Biochemist: The target is a bacterial PilZ domain-containing protein, with this sequence: MVSKVLVNPLGWAVIICPDCGVKTITKPEKELQNKVLDRVCTCGAKYQLLFDTRSAHRKRCSLPGILLAEKDIPVVIKNISEIGASFSFEDHVNGLEIGSFYKLKMKINQDWIEGVTKITRVHKNVVGVTFSEIDTDHKKIIGSYSPPS

The starting minibinder is: QEIDFENLSERDERERRRMERLYRRLKRAGRLSRRERRFIEKFEDFIIYLAFGEYERAREDFRELMRMLRELMQ

Here is the predicted structure of the unmutated complex.
């Protein structure tokens, strides 16, 4: 079980336990980047990390979206790539857990696209996901999207 | 106007280094004041928002951290 961890522009990374969701903030040394490392969480979970600085760059945006949970929840998509996205709720929302799957609809230009997403990160009202199922046509729309500057 | 974390100004880079030094010192401390605990919490929020690509919130946190740093360094 290898957790891929993105290194942010200031060189910091946020490690999120895949079992309990506890966050650990670290600034990994360059020698540790792109190497698989072992980790044991205080909850007892044993997993492997990969610090990755070669992320597909997520496109910064502000797109309308809908998270399909028990009720449809409006969100704002804050960044997107062919492999994942981050979004925020305008209102407080409970009950989102790391590892849970939800369909996410996103409006890119004139197109509503959708995919099944896995929750990978939660912080207050901001959520990060990876796409577990998304049509190739919708991936192409994401790939060709040019956000306004 | 907007802070670009991939290309910080010289002034903002100096403030970032001060924040990081303070954060590391406080994380090693045995006891923390209320102001120091708030600084730690805000710095961690900042790093998390930056990792999530929430740059507007990260910029807000960075500005607040600069104000908090000045209060703690007087």
């Amino acid at each position: 079980m290898v957790s891929k961890v993105l290194v942010n522009p200031l060189g910091w990374a946020v490690i999120i336990c895949p079992d309990c969701g506890v966050k650990t903030i670290t600034k990994p040394e360059k020698e540790l980047q792109n190497k698989v490392l072992d980790r044991v969480c205080t909850c007892g979970a044993k997993y492997q990390l990969l610090f990755d600085t070669r992320s597909a760059h997520r496109k910064r945006c502000s797109l309308p979206g809908i998270l399909l949970a028990e009720k449809d929840i409006p969100v704002v998509i804050k960044n997107i790539s062919e492999i994942g996205a981050s979004f925020s709720f305008e209102d407080h929302v409970n009950g989102l857990e790391i590892g849970s799957f939800y369909k996410l609809k996103m409006k890119i230009n004139q197109d509503w696209i959708e995919g099944v997403t896995k929750i990978t990160r939660v912080h207050k009202n901001v959520v990060g996901v990876t796409f577990s199922e998304i049509d190739t046509d919708h991936k192409k729309i994401i790939g060709s999207y040019s956000p306004p500057s | 106007q907007e802070i670009d974390f991939e290309n910080l100004s010289e002034r903002d880079e100096r403030e970032r280094r001060r924040m990081e030094r303070l954060y590391r010192r406080l994380k090693r401390a045995g006891r923390l004041s209320r102001r120091e605990r708030r600084f730690i919490e805000k710095f961690e929020d900042f790093i998390i928002y930056l990792a999530f690509g929430e740059y507007e919130r990260a910029r807000e946190d960075f500005r607040e951290l600069m104000r908090m740093l000045r209060e703690l360094m007087q």

Structural biologist: All structures and binding effects here are computed rather than measured, and could be mistaken.

Biochemist: Does I47F/R57L leave the binder's predicted affinity intact?

Structural biologist: No, predicted affinity drops. Binder Ile47, in helix 2, lies against target Trp12 and Ile25. Phenylalanine keeps those partners and adds a backbone hydrogen bond with target Asn8, but binder Glu20 loses its salt bridge to target Lys27. In helix 3, leucine cannot make Arg57's hydrogen bond to target Asn125. Either replacement could be responsible, and the starting design remains the reference, our best so far.

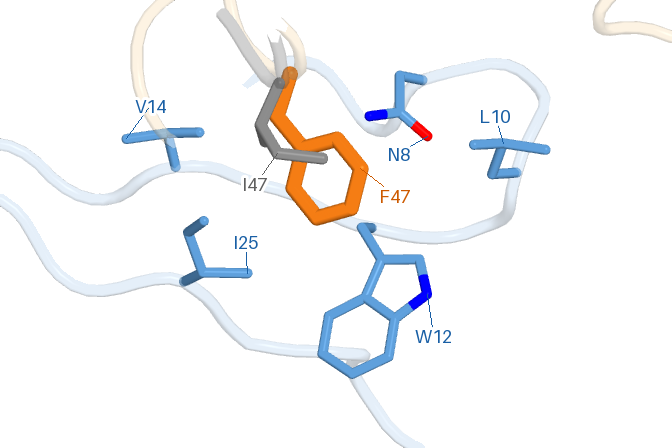
I47F near target Asn8, Trp12 and Ile25, with the old side chain gray, the new one orange and target residues blue. Throughout, dashed lines are the polar contacts of just the one model drawn; a bond that most other predictions lack is treated as absent in the text.

Biochemist: Gain, loss or no change from A51T?

Structural biologist: A predicted gain. Binder Ala51, in helix 2, touches target Val14. Threonine preserves that contact and adds a hydrogen bond to target Asn8. Having both a methyl and a hydroxyl probably suits a spot where nonpolar and polar residues meet. This mutant becomes the reference.

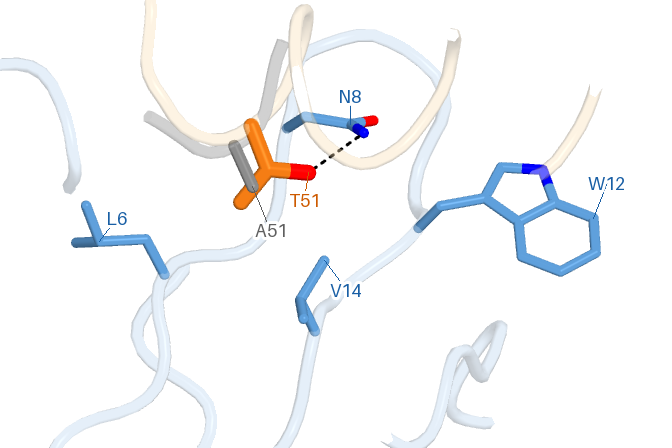
A51T with target Leu6, Asn8, Trp12 and Val14.

Biochemist: Does F43K/D45E bring about stronger binding than the reference?

Structural biologist: No, predicted binding weakens greatly, and the binder cannot be placed reliably. In the reference's helix 2, Phe43 rests on target Trp12, while Asp45 hydrogen-bonds to target His123 and pairs with Lys124. Putting a charge beside tryptophan may be costly, and the longer glutamate may fit poorly, but the effects cannot be separated. Neither is kept.

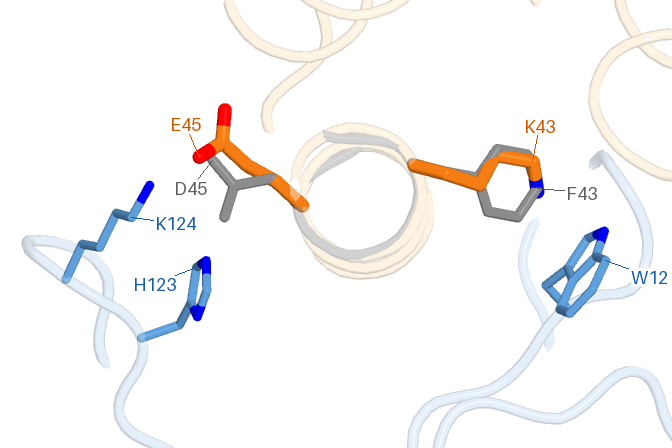
F43K/D45E laid onto the reference pose, with target Trp12, His123 and Lys124.

Biochemist: Does L50V leave affinity intact?

Structural biologist: Yes, predicted affinity is intact. Binder Leu50, in helix 2, spans target Asn8, Pro9 and Leu10. The shorter valine no longer reaches Pro9, which suggests that contact is dispensable. With no advantage to valine, leucine stays.

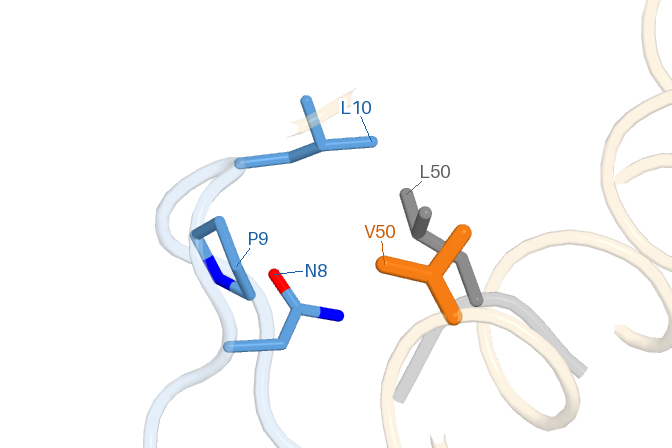
L50V with target Asn8, Pro9 and Leu10.

Biochemist: Gain, loss or no change from E6K/L8M?

Structural biologist: Essentially no predicted change. Both lie in the binder's opening loop. Position 6 touches target Pro9 whichever charge it carries, and methionine at 8 only grazes target Leu10, as leucine does. The reference stands.

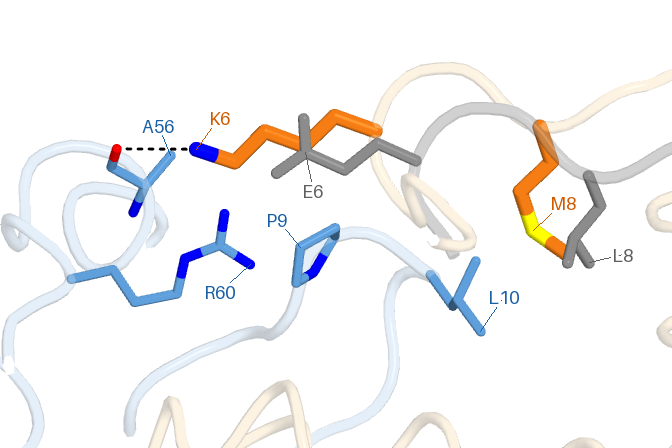
E6K/L8M with target Pro9, Leu10, Ala56 and Arg60.

Biochemist: Does E56D strengthen binding?

Structural biologist: No, predicted binding matches the reference. This replacement shortens an acidic side chain in binder helix 3, and neither version has a lasting contact with the target. Glutamate stays.

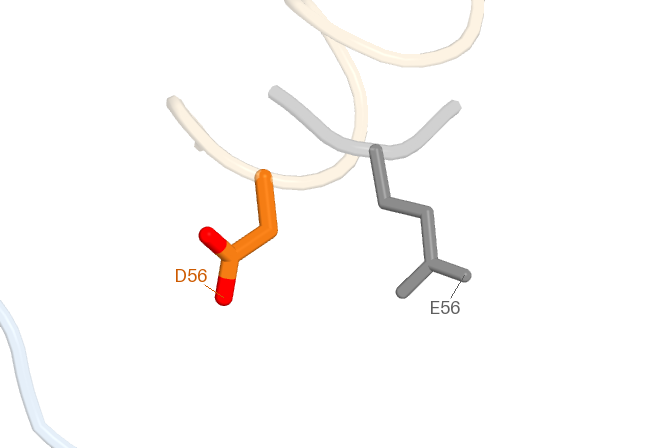
E56D, with no target residue near enough to draw.

Biochemist: Is affinity left intact by E44F/I48W?

Structural biologist: It actually increases in the prediction. Both sit in binder helix 2. Glu44 touches only target Ile25, whereas phenylalanine extends across Lys23, Thr24 and Ile25. At 48, tryptophan retains isoleucine's contacts with target Val14, Lys23 and His123, gives up Ile25, and reaches Ile16, Arg121 and Val122. Binder Tyr23 and Phe43 also settle against target Ile25.

The broad rings plausibly cover more of the nonpolar surface on the target's strands, though this mutant cannot tell us each one's share. Both enter the reference.

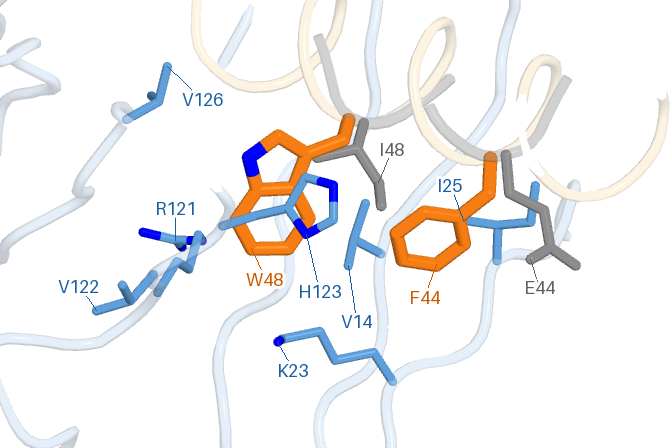
E44F/I48W with target Val14, Lys23, Ile25, Arg121, Val122, His123 and Val126.

Biochemist: Gain, loss or no change from F44E, which restores the glutamate?

Structural biologist: A predicted loss. Binder position 44 lets go of target Lys23 and Thr24, keeping only Ile25, and binder Tyr23 and Phe43 lose their contact with Ile25. So Phe44 contributes when Trp48 is present, probably by completing a hydrophobic cluster that a carboxylate suits poorly. Trp48's own contribution remains unknown. Phe44 stays.

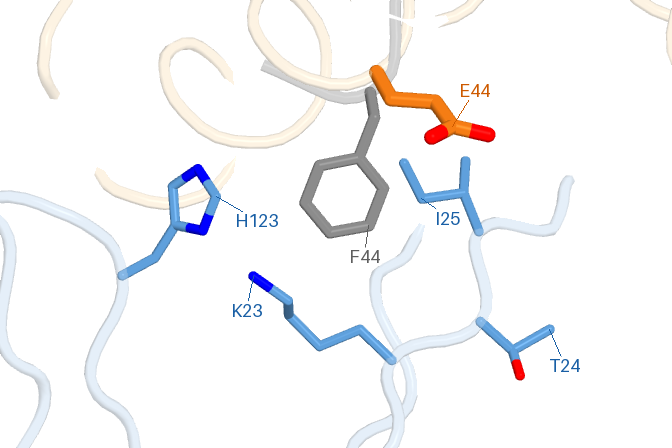
F44E with target Lys23, Thr24, Ile25 and His123.

Biochemist: Does E54Q bring about stronger binding than the reference?

Structural biologist: Yes, stronger binding is predicted. Binder Glu54, in the loop after helix 2, hydrogen-bonds to target Ser88 and touches Val126. Glutamine holds no consistent target contact, and binder Phe52 loses its contact with target Leu6, so the contacts do not explain the gain. Removing a charge that is costly to shield from water is one possibility. Gln54 joins the reference.

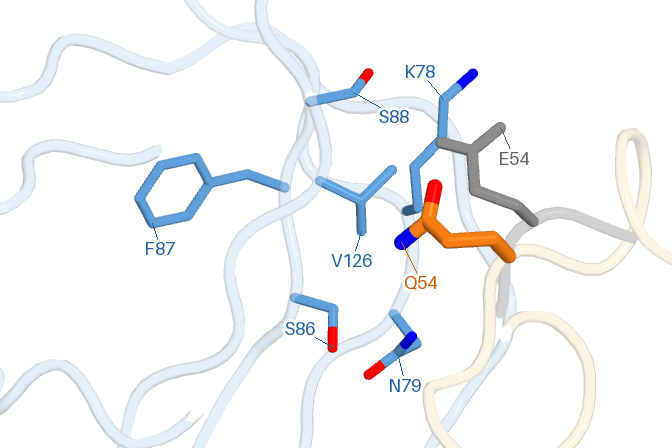
E54Q with target Lys78, Asn79, Ser86, Phe87, Ser88 and Val126.

Biochemist: On this reference, does L50V leave affinity intact?

Structural biologist: Yes, it is predicted to hold. Valine again keeps target Asn8 and Leu10 while dropping Pro9, so the tolerance survives the nearby replacements. Leucine remains in the binder.

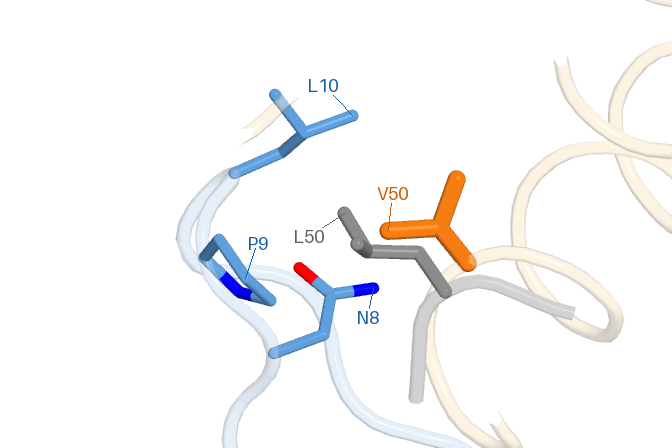
L50V beside target Asn8, Pro9 and Leu10.

Biochemist: Gain, loss or no change from R24F?

Structural biologist: No appreciable change is predicted. Binder Arg24, in helix 1, has no persistent partner on the target, while phenylalanine reaches target Trp12. Several binder residues already surround that tryptophan, so another ring may add little. Arginine stays.

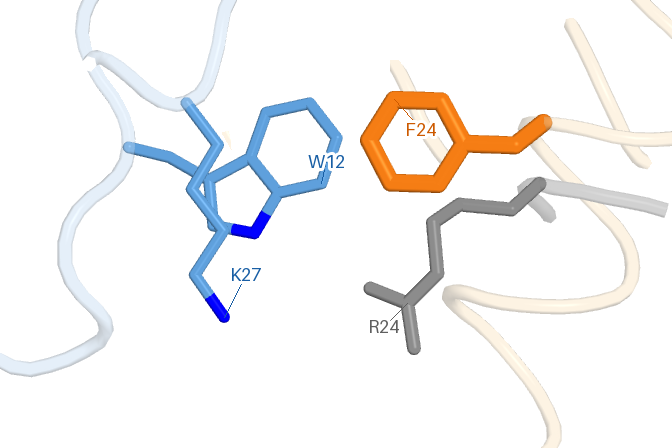
R24F with target Trp12 and Lys27.

Biochemist: Does L8F/E20R make binding stronger?

Structural biologist: No, predicted binding is far weaker, with no trustworthy arrangement of the complex. In the reference, binder Leu8 just brushes target Leu10. Binder Glu20, in helix 1, lies against target Trp12, hydrogen-bonds to it and forms a salt bridge with Lys27. Arginine would set a positive charge near that lysine, making it the likelier cause, although the bulkier Phe8 cannot be excluded. Both are discarded.

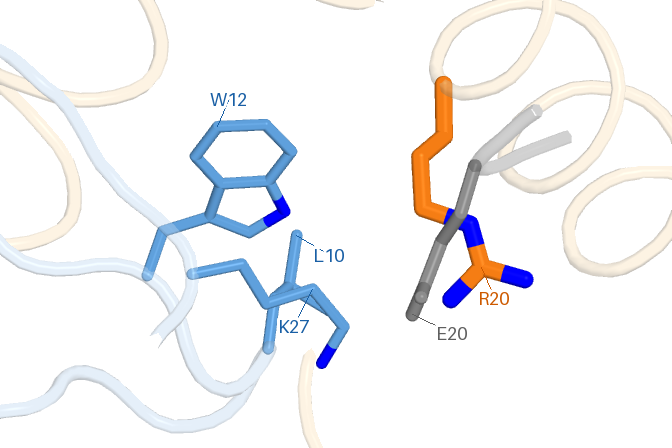
E20R with target Leu10, Trp12 and Lys27.

Biochemist: Does E56D leave the current reference's affinity intact?

Structural biologist: Yes, predicted affinity is about the same. Binder position 56 still does not engage the target with either acid, and the reference is unchanged.

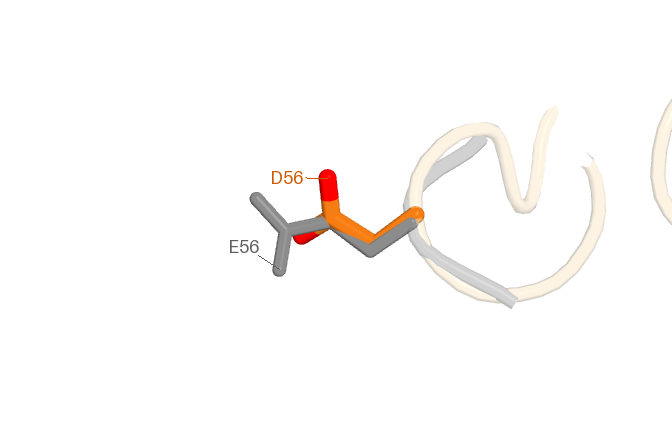
E56D, with no target residue within drawing range.

Biochemist: Gain, loss or no change from Y55N?

Structural biologist: No real change is predicted. Binder Tyr55, in helix 3, touches target Arg60 in the starting design, but has no stable target contact in the reference. Neither does asparagine, which presumably explains why losing the ring costs so little. Tyrosine stays.

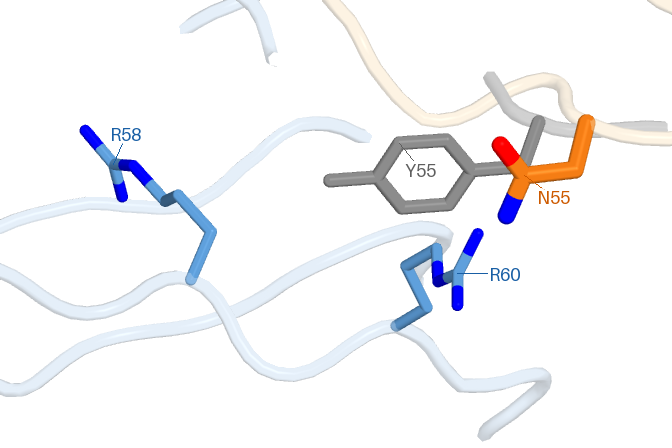
Y55N with target Arg58 and Arg60.

Biochemist: Does D61S bring about stronger binding?

Structural biologist: No, computed binding is level with the reference. Neither aspartate nor the neutral serine at this site in binder helix 3 makes a sustained target contact, so the charge seems unimportant. Aspartate stays.

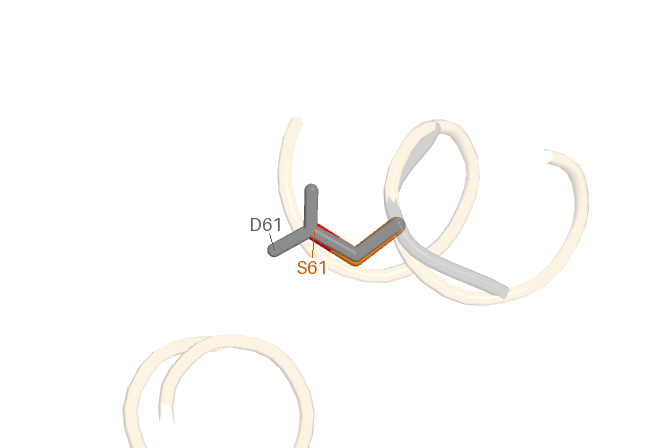
D61S, with the reference binder laid onto the new pose and no target residue close enough to draw.

Biochemist: Does L8M on its own leave affinity intact?

Structural biologist: Yes, predicted affinity is intact, although the binder shifts its position on the target. Methionine, like leucine, only skims target Leu10, and the reference stands.

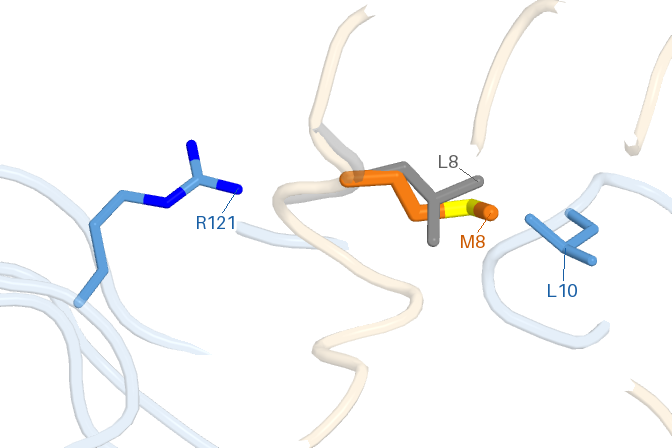
L8M, with the reference binder laid onto the new pose, and target Leu10 and Arg121.

Biochemist: Which design is best overall?

Structural biologist: The one carrying E44F/I48W/A51T/E54Q. It is predicted to bind far better than the starting design, and its interface is modelled with confidence.

Its sequence is: QEIDFENLSERDERERRRMERLYRRLKRAGRLSRRERRFIEKFFDFIWYLTFGQYERAREDFRELMRMLRELMQ

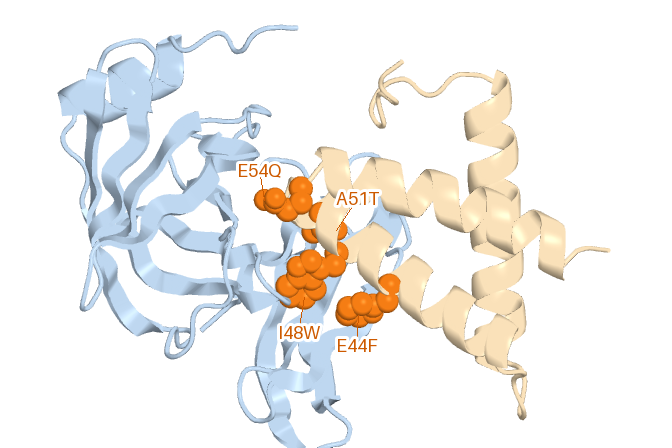
The whole final complex, with the target pale blue, the binder pale orange and the side chains that differ from the start as orange spheres.

Biochemist: What does this target want from a binder?

Structural biologist: The predictions favor hydrophobic cover over the target's strands, supplied mainly by binder helix 2. Phe43 and Ile47, with Tyr23 from helix 1, gather around target Trp12 and Ile25. An aromatic ring at binder 44 covers target Lys23 through Ile25, alongside Trp48 on target Val14, Ile16 and Lys23. Binder Phe52 also meets Val14, while Phe46 and either leucine or valine at 50 meet target Leu10.

They also favor well-placed polar groups: binder Thr51 offering a hydroxyl to target Asn8, and binder Glu20 engaging target Trp12 and Lys27. Neutral glutamine is preferred to glutamate at binder 54, for uncertain reasons.

They argue against glutamate at binder 44 and against the pairs I47F/R57L, F43K/D45E and L8F/E20R, without assigning blame within each pair. The replacements tried at binder 55, 56 and 61 offer little, and as R24F shows, an added contact need not improve predicted binding.